# A minibinder for 5-hydroxyisourate hydrolase

The target is a bacterial 5-hydroxyisourate hydrolase, an enzyme of uric acid breakdown. Its site for the binder consists mostly of β-strands and neighboring loops, with a mix of nonpolar, polar and charged side chains. The binder is a 69-residue minibinder that meets this surface with two helices. All structures and binding effects described here are computed rather than measured.

Target sequence: MTKITTHVLDTSRGIAAQNVPVVLYQQHDDYWDVVAANNTGKDGRISEFATQNRELTPGIYKLKFETKEYFDHHSITTFFPFVEIVFTVNKGEHYHVPLLLSPFGYSAYRGS

Starting binder sequence: SGIHAKPSTLRVLARLLREAIQRYREASRAARSGSPRDLREERSARQQLNNVIAVARAALRENRRQQRQ

Modelled complex:
Amino acid sequence: MTKITTHVLDTSRGIAAQNVPVVLYQQHDDYWDVVAANNTGKDGRISEFATQNRELTPGIYKLKFETKEYFDHHSITTFFPFVEIVFTVNKGEHYHVPLLLSPFGYSAYRGS
Amino acid sequence: SGIHAKPSTLRVLARLLREAIQRYREASRAARSGSPRDLREERSARQQLNNVIAVARAALRENRRQQRQ
Repeated sequence: MTKITTHVLDTSRGIAAQNVPVVLYQQHDDYWDVVAANNTGKDGRISEFATQNRELTPGIYKLKFETKEYFDHHSITTFFPFVEIVFTVNKGEHYHVPLLLSPFGYSAYRGS
Repeated sequence: SGIHAKPSTLRVLARLLREAIQRYREASRAARSGSPRDLREERSARQQLNNVIAVARAALRENRRQQRQ
């Protein structure tokens, strides 16, 4: 069963990044189809996207992190208007895609 | 924990909805030509609009549930 999760850490403040809006897209022909939109929780995680029981089929997916919205709420200047991470999904796997976030830099990877 | 949808989330959803509406309006105008390509684009744009509406409604339901907690 395919599942997508994320965890956003604010490395500049050493805390979980709460209330980061994140949109999940699936690539469809020549556009990105919106699948779900959720906020990171108090622990900086999205443990389940609200897909309304839609099965996540194999394909190319994108997480768009509205990181400027997050930093603006805290009155912090950031270089990036948002961060997008594109990855491939094959069936039957859990895809954990964390974001290590600071105002002028970020790292993303496939975690456990 | 039991919090309402944040203003930034509502702004993101509103932006997504506006973009989907704009795409559909443009595709609807182009589809007046009757060309198969333009008709396919209109159907695709309408489907995407419906998806964004569903996502927005799900987010609003979650917000109301959290407010009652």

Each step mutates the template, meaning the best design so far, and is compared with it. Mutations are always in the binder, and target residues are marked as such.

## Helix 1 at the charged patch

Step 1 is R15->Q, which would probably compromise binding. In the starting design, binder R15 forms a salt bridge with target E66, while also lying near the like-charged target K64. The glutamine variant cannot be placed reliably on the target, so its contacts are unknown, but losing the salt bridge is a plausible cause. R15 stays.

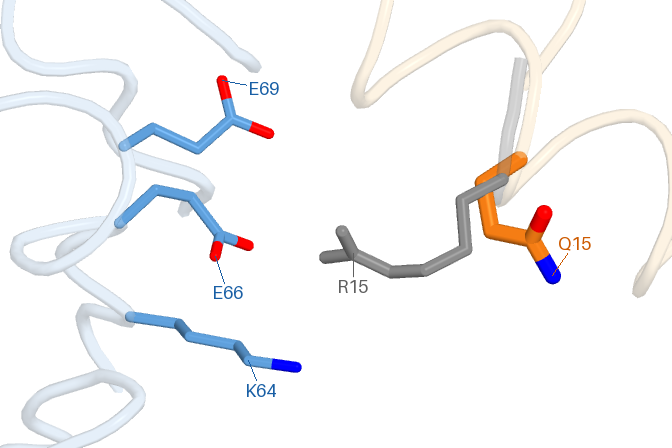
R15->Q near target K64, E66 and E69, with the old side chain in gray, the new one in orange and target residues in blue. These views use one predicted model apiece and draw its polar contacts as dashes; the text goes by what most predictions agree on, which may be fewer bonds.

## The middle of helix 2

Carrying N51->S in step 2, the binder is predicted to bind better than the template. Serine keeps the hydrogen bond that asparagine makes to target D33 and also rests against target V34. Nearby, binder Q47 gains contact with target Y31, while binder Q48 loses its hydrogen bond to the backbone of target W32. The shorter side chain may let the helix settle closer without giving up its polar partner. This variant becomes the template.

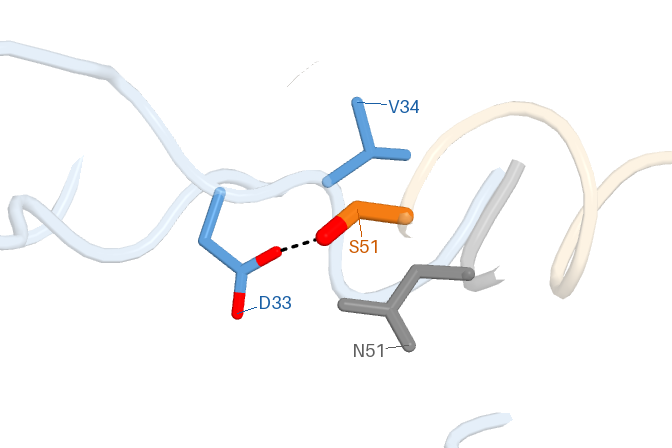
N51->S beside target D33 and V34.

## Along the face of helix 1

With S8->L in step 3, the predicted affinity stays about where it was. Serine hydrogen-bonds to target N39, whereas leucine leans on target N19 and P21. The contact between binder Q47 and target Y31 also goes. The added packing seems only to balance these losses, and the template keeps S8.

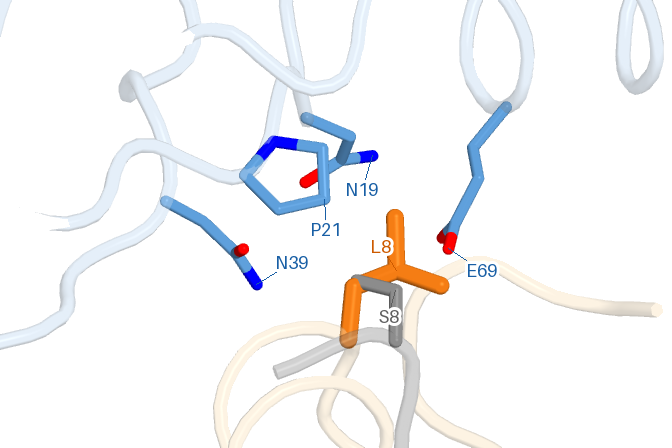
S8->L among target N19, P21, N39 and E69.

In the presence of R15->Q, applied in step 4 to the template containing S51, modeled binding appears diminished. This time the complex can be placed, and it shows glutamine making no lasting contact where arginine pairs with target E66. Binder V12 also comes away from target P21, and binder Q47 from target Y31. The attraction to target E66 apparently outweighs any repulsion from target K64. The mutation is dropped.

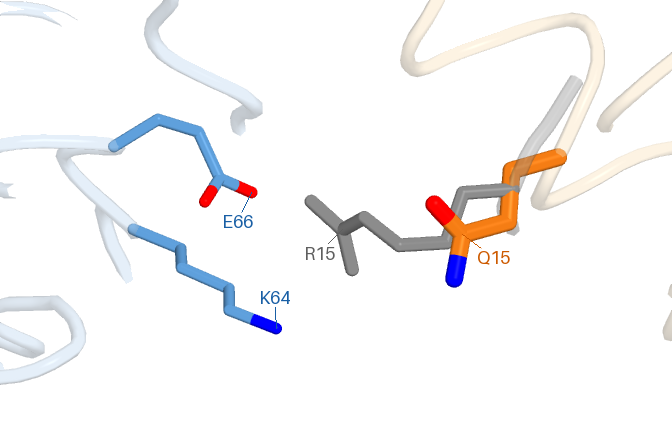
R15->Q facing target K64 and E66.

For R15->Y in step 5, modeling suggests that the binder loses a great deal of affinity. No dependable bound arrangement emerges. Like glutamine, tyrosine has no positive charge to offer target E66, and its rigid ring may be harder to accommodate as well. The template is unchanged.

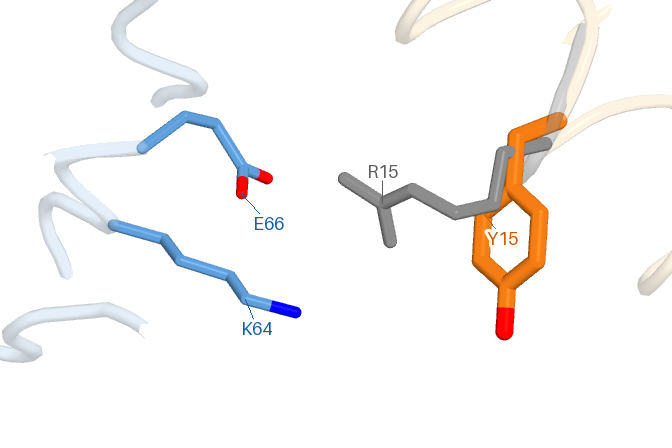
R15->Y with target K64 and E66.

Step 6 combines V12->Y with S44->R, which would probably compromise binding severely. In the template, binder V12 sits against target P21 and E66, and S44 on helix 2 only grazes target D30 and Y31. The variant's position on the target is uncertain. Tyrosine may be too large for the space that valine fills, but neither mutation is tested alone, so neither can take the blame. Both are discarded.

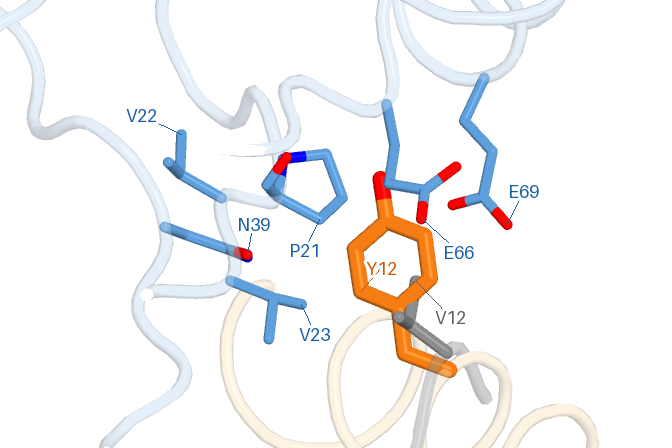
V12->Y, with the variant laid onto the earlier design's pose, near target P21, V23, N39 and E66.

## Helix 2 beside target Y31

Carrying Q47->R in step 7, the binder is expected to bind much like the template. Glutamine and arginine both lie against target Y31, and the new charge finds no salt bridge. Each has methylene groups that can cover an aromatic ring, which may explain why they behave alike. Q47 stays.

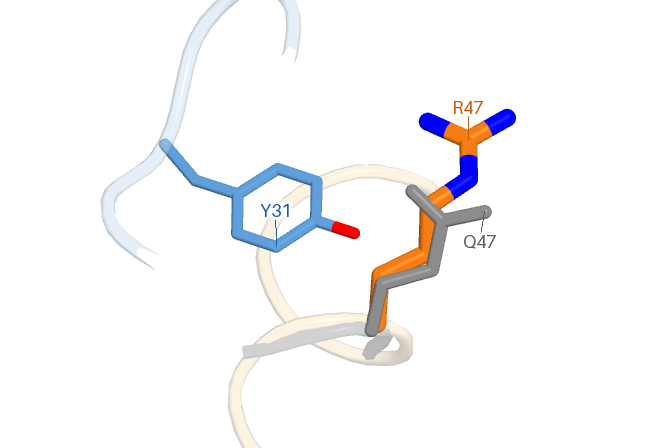
Q47->R next to target Y31.

## Both helices around target A37

With T9->L in step 8, the predicted affinity rises. Threonine, early in helix 1, touches target A37 and hydrogen-bonds to target N39. Leucine gives up that bond and lies along target A37, N38 and N39. Elsewhere, binder Q48 regains its bond to the backbone of target W32 and binder V55 reaches target A37, while binder S8 loses its bond to target N39 and binder L13 eases off target A37. Broader packing along this strand seems worth more than exposed hydrogen bonds, for which water competes. L9 enters the template.

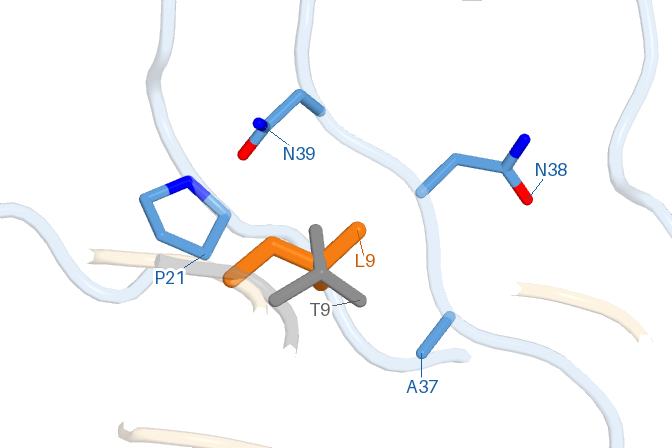
T9->L with target P21, A37, N38 and N39.

In the presence of S8->W and V55->T in step 9, computed binding appears diminished. Serine 8 only brushes the target, whereas tryptophan spreads over target N19, P21, Y70 and H73. On helix 2, threonine keeps valine's contacts with target V34, A36 and A37 but loses target V35, and binder L9 parts from target N38. The cost could come from a hydroxyl on a nonpolar patch, from a bulky ring displacing helix 1, or from both. Neither mutation is kept.

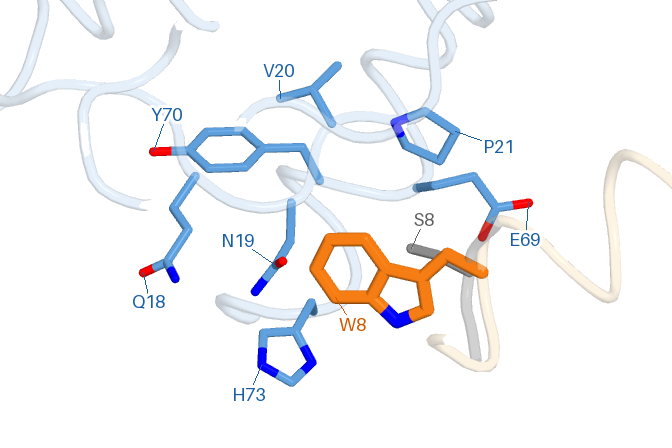
S8->W near target N19, P21, E69, Y70 and H73.

For L13->H in step 10, modeling suggests that the binder loses affinity. Both side chains merely skim target A37. Binder R23 gains contact with target Y31, and binder K6 loses contact with target N39. These contacts do not clearly explain the result, although leucine may support helix 1 better than the more polar histidine. L13 stays.

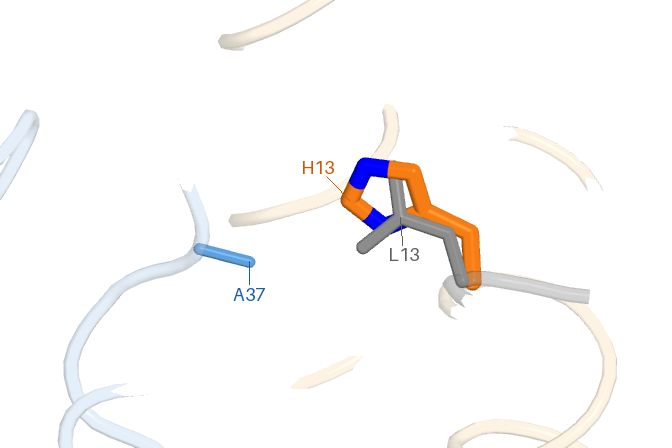
L13->H beside target A37.

Step 11 is V55->Y, which would probably leave binding about the same. Tyrosine retains valine's contacts along target V34 to A37, and adds hydrogen bonds to target Q52 and to the backbone of target A37 and A50. The binder also shifts. Its R15 presses against target E66, and its E19 pairs with target K64 but approaches the like-charged target E66. Meanwhile binder K6 leaves target N39, and binder L9 leaves target A37 and N38. Local gains seem to be offset elsewhere, and the template keeps V55.

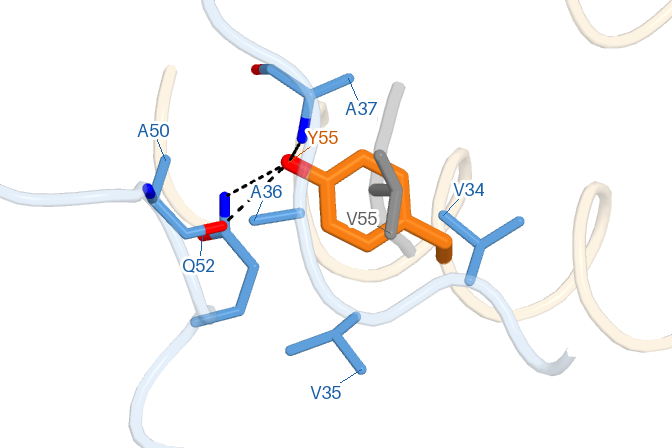
V55->Y over target V34 to A37, A50 and Q52.

Carrying L9->F and A58->V in step 12, the binder is predicted to bind like the template. Phenylalanine covers the same strand residues as leucine and also reaches target P21. On helix 2, valine adds target A50 to alanine's contact with target Q52. The extra nonpolar bulk brings no net benefit, for reasons the contacts do not reveal, and the pair is set aside.

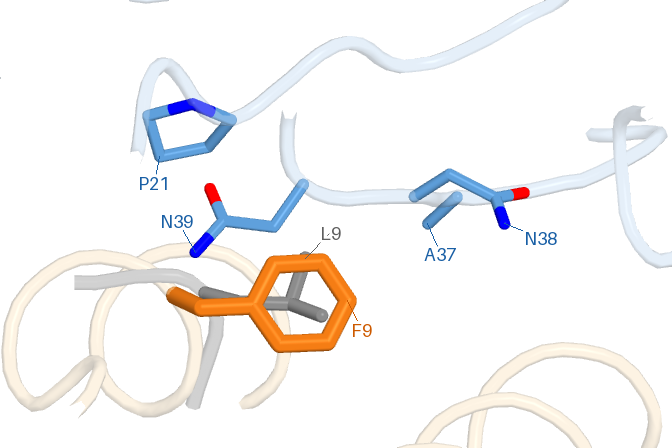
L9->F with target P21, A37, N38 and N39.

With K6->P and S8->A in step 13, the computed affinity holds roughly steady. In the N-terminal loop, lysine lies against target N39, while proline has no stable partner. Alanine turns serine's glancing contacts with target P21 and E69 into firmer packing, but binder L9 loses target A37 and N38. These changes may cancel, and the template stays as it is.

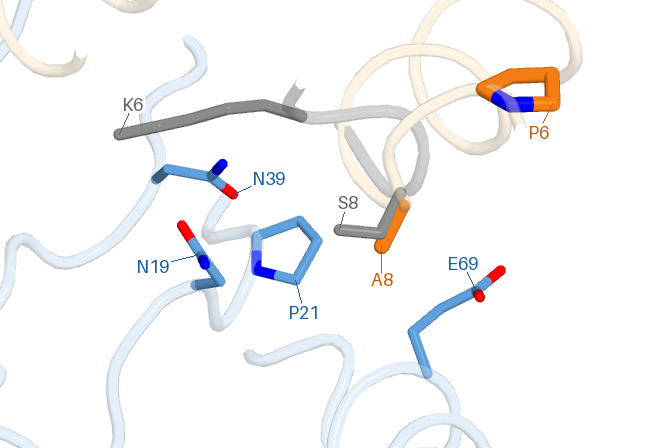
S8->A and K6->P near target N19, P21, N39 and E69.

## Helix 2 at target D30, Y31 and D33

In the presence of S44->K and Q47->H in step 14, predicted binding appears enhanced. In the template, both positions make only faint contact with target Y31. Lysine and histidine both settle against that ring, with K44 adding a salt bridge to target D30 and H47 a hydrogen bond to target D33. Binder Q48 loses its bond to the backbone of target W32. An aromatic residue flanked by acids plausibly suits side chains that combine packing surface with a positive charge or hydrogen-bond donor. The share of each mutation is unknown, and both enter the template.

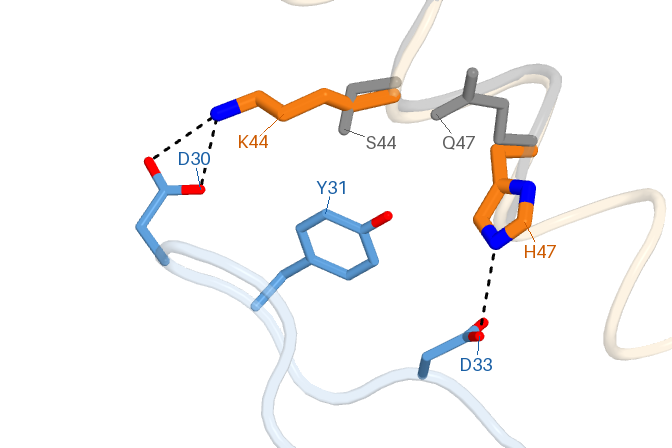
S44->K and Q47->H around target D30, Y31 and D33.

## The start of helix 1 and the N-terminal loop

For L9->T in step 15, modeling suggests that the binder loses affinity. Leucine here rests on target N39, while threonine hydrogen-bonds to it and touches target A37. Binder S8, L13 and Q48 recover their earlier contacts with target N39, A37 and W32, respectively, but binder S51 loses its bond to target D33 and binder V55 leaves target A37. As in step 8, the larger nonpolar side chain is favored, so L9 stays.

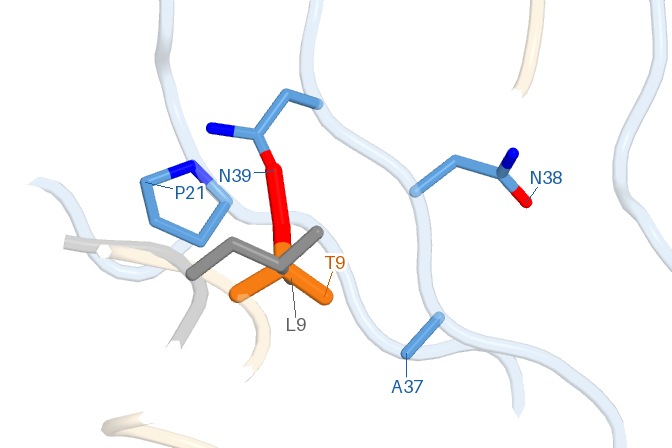
L9->T with target P21, A37, N38 and N39.

Step 16 is K6->N, which would probably leave binding essentially untouched. Lysine lies against target N19, and asparagine makes no persistent contact. That interaction seems to matter little in this template, which keeps K6.

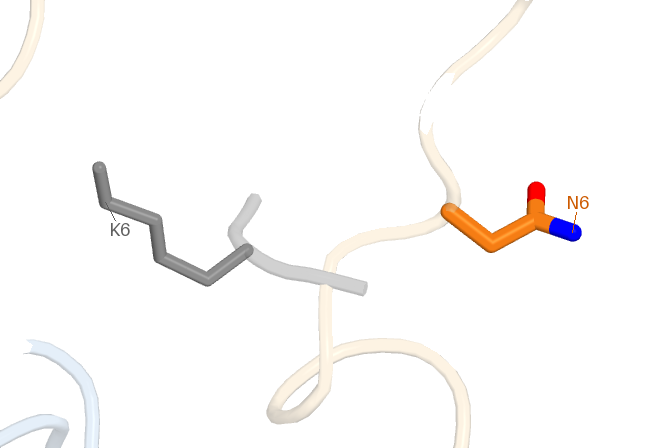
K6->N, with the old binder laid onto the new pose and no target residue close enough to be drawn.

Carrying A5->I in step 17, the binder is predicted to bind better than the template. Alanine has no lasting contact, and isoleucine itself only brushes target N39. The larger change is in its neighbors: the backbone of binder G2 hydrogen-bonds to target N38, and binder I3 settles on target E48 and A50. Binder L9 loses target N39, and binder V55 loses target A37. The β-branched isoleucine may act indirectly, favoring an extended loop that lies along the target. I5 enters the template.

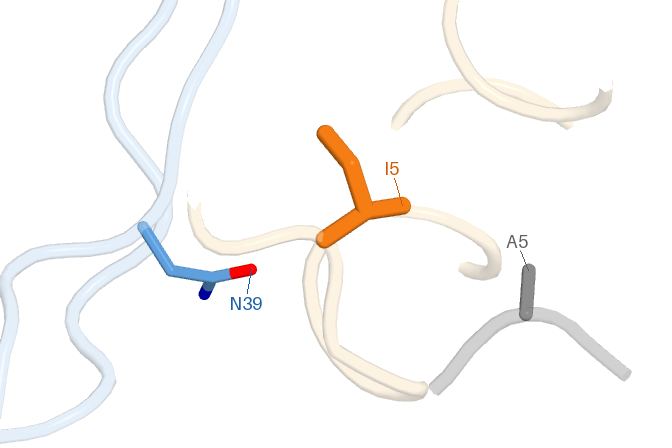
A5->I near target N39, with the old binder laid onto the new pose.

With K6->N in step 18, now alongside I5, the predicted affinity falls. Lysine rests on target N19 and N39, and its backbone hydrogen-bonds to the latter. Asparagine touches both but bonds to target N19 instead. Binder S8 gains target P21 and binder V55 regains target A37, yet the contacts that binder G2 and I3 acquire in step 17 disappear. Comparison with step 16 suggests that position 6 matters once the loop lies on the target. K6 stays.

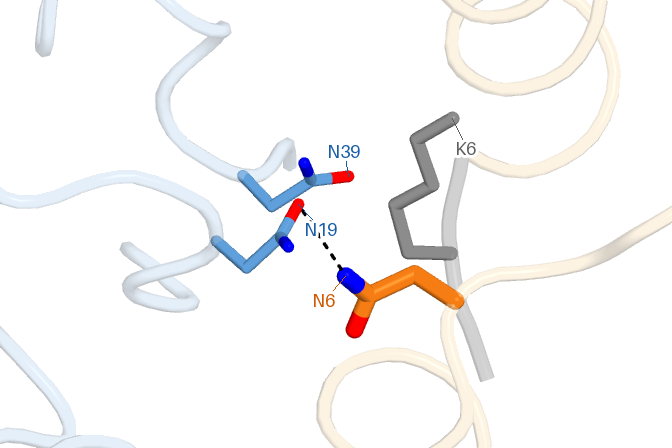
K6->N beside target N19 and N39.

## The whole interface

The best design is the template from step 17, which carries A5->I, T9->L, S44->K, Q47->H and N51->S. It is predicted to bind far better than the starting design, and its interface is modeled with confidence.

Final binder sequence: SGIHIKPSLLRVLARLLREAIQRYREASRAARSGSPRDLREERKARHQLNSVIAVARAALRENRRQQRQ

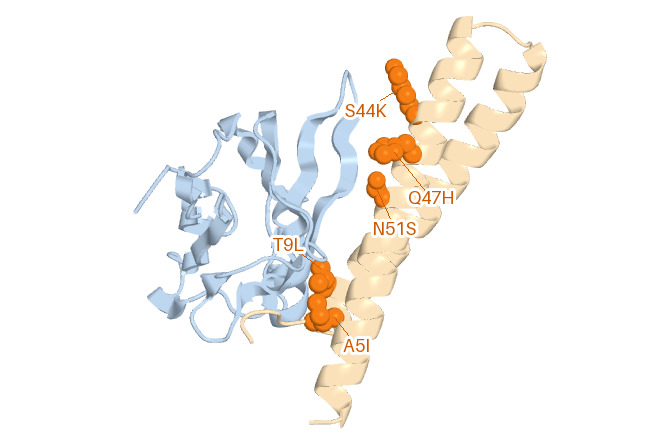
The final complex, with the target in pale blue, the binder in pale orange and side chains that differ from the start as orange spheres.

## What the target wants from a binder

The predictions favor a center of modestly sized nonpolar side chains. Binder L9 covers target P21, A37 and N38, binder V12 and L16 meet target P21 and V23, and binder V52 and V55 lie over target V34 and A36. At position 9, leucine is preferred to threonine in both backgrounds tested.

Around that center, they favor positive charges and hydrogen-bond donors facing the target's acids. On helix 1, binder R15 pairs with target E66 and binder R11 with target E69, although only R15 is tested. On helix 2, the binder's K44 and H47 together engage target D30, Y31 and D33, and a small serine suits position 51. In the loop, I5 with K6 appears to help the binder's N-terminus lie along target N38 and N39.

The changes to avoid are a neutral residue at position 15, histidine at 13, asparagine at 6 once the loop is engaged, and the pairs V12->Y with S44->R and S8->W with V55->T. Extra bulk alone, such as leucine at 8 or tyrosine at 55, brings no predicted gain, so a new contact is best judged together with what it displaces.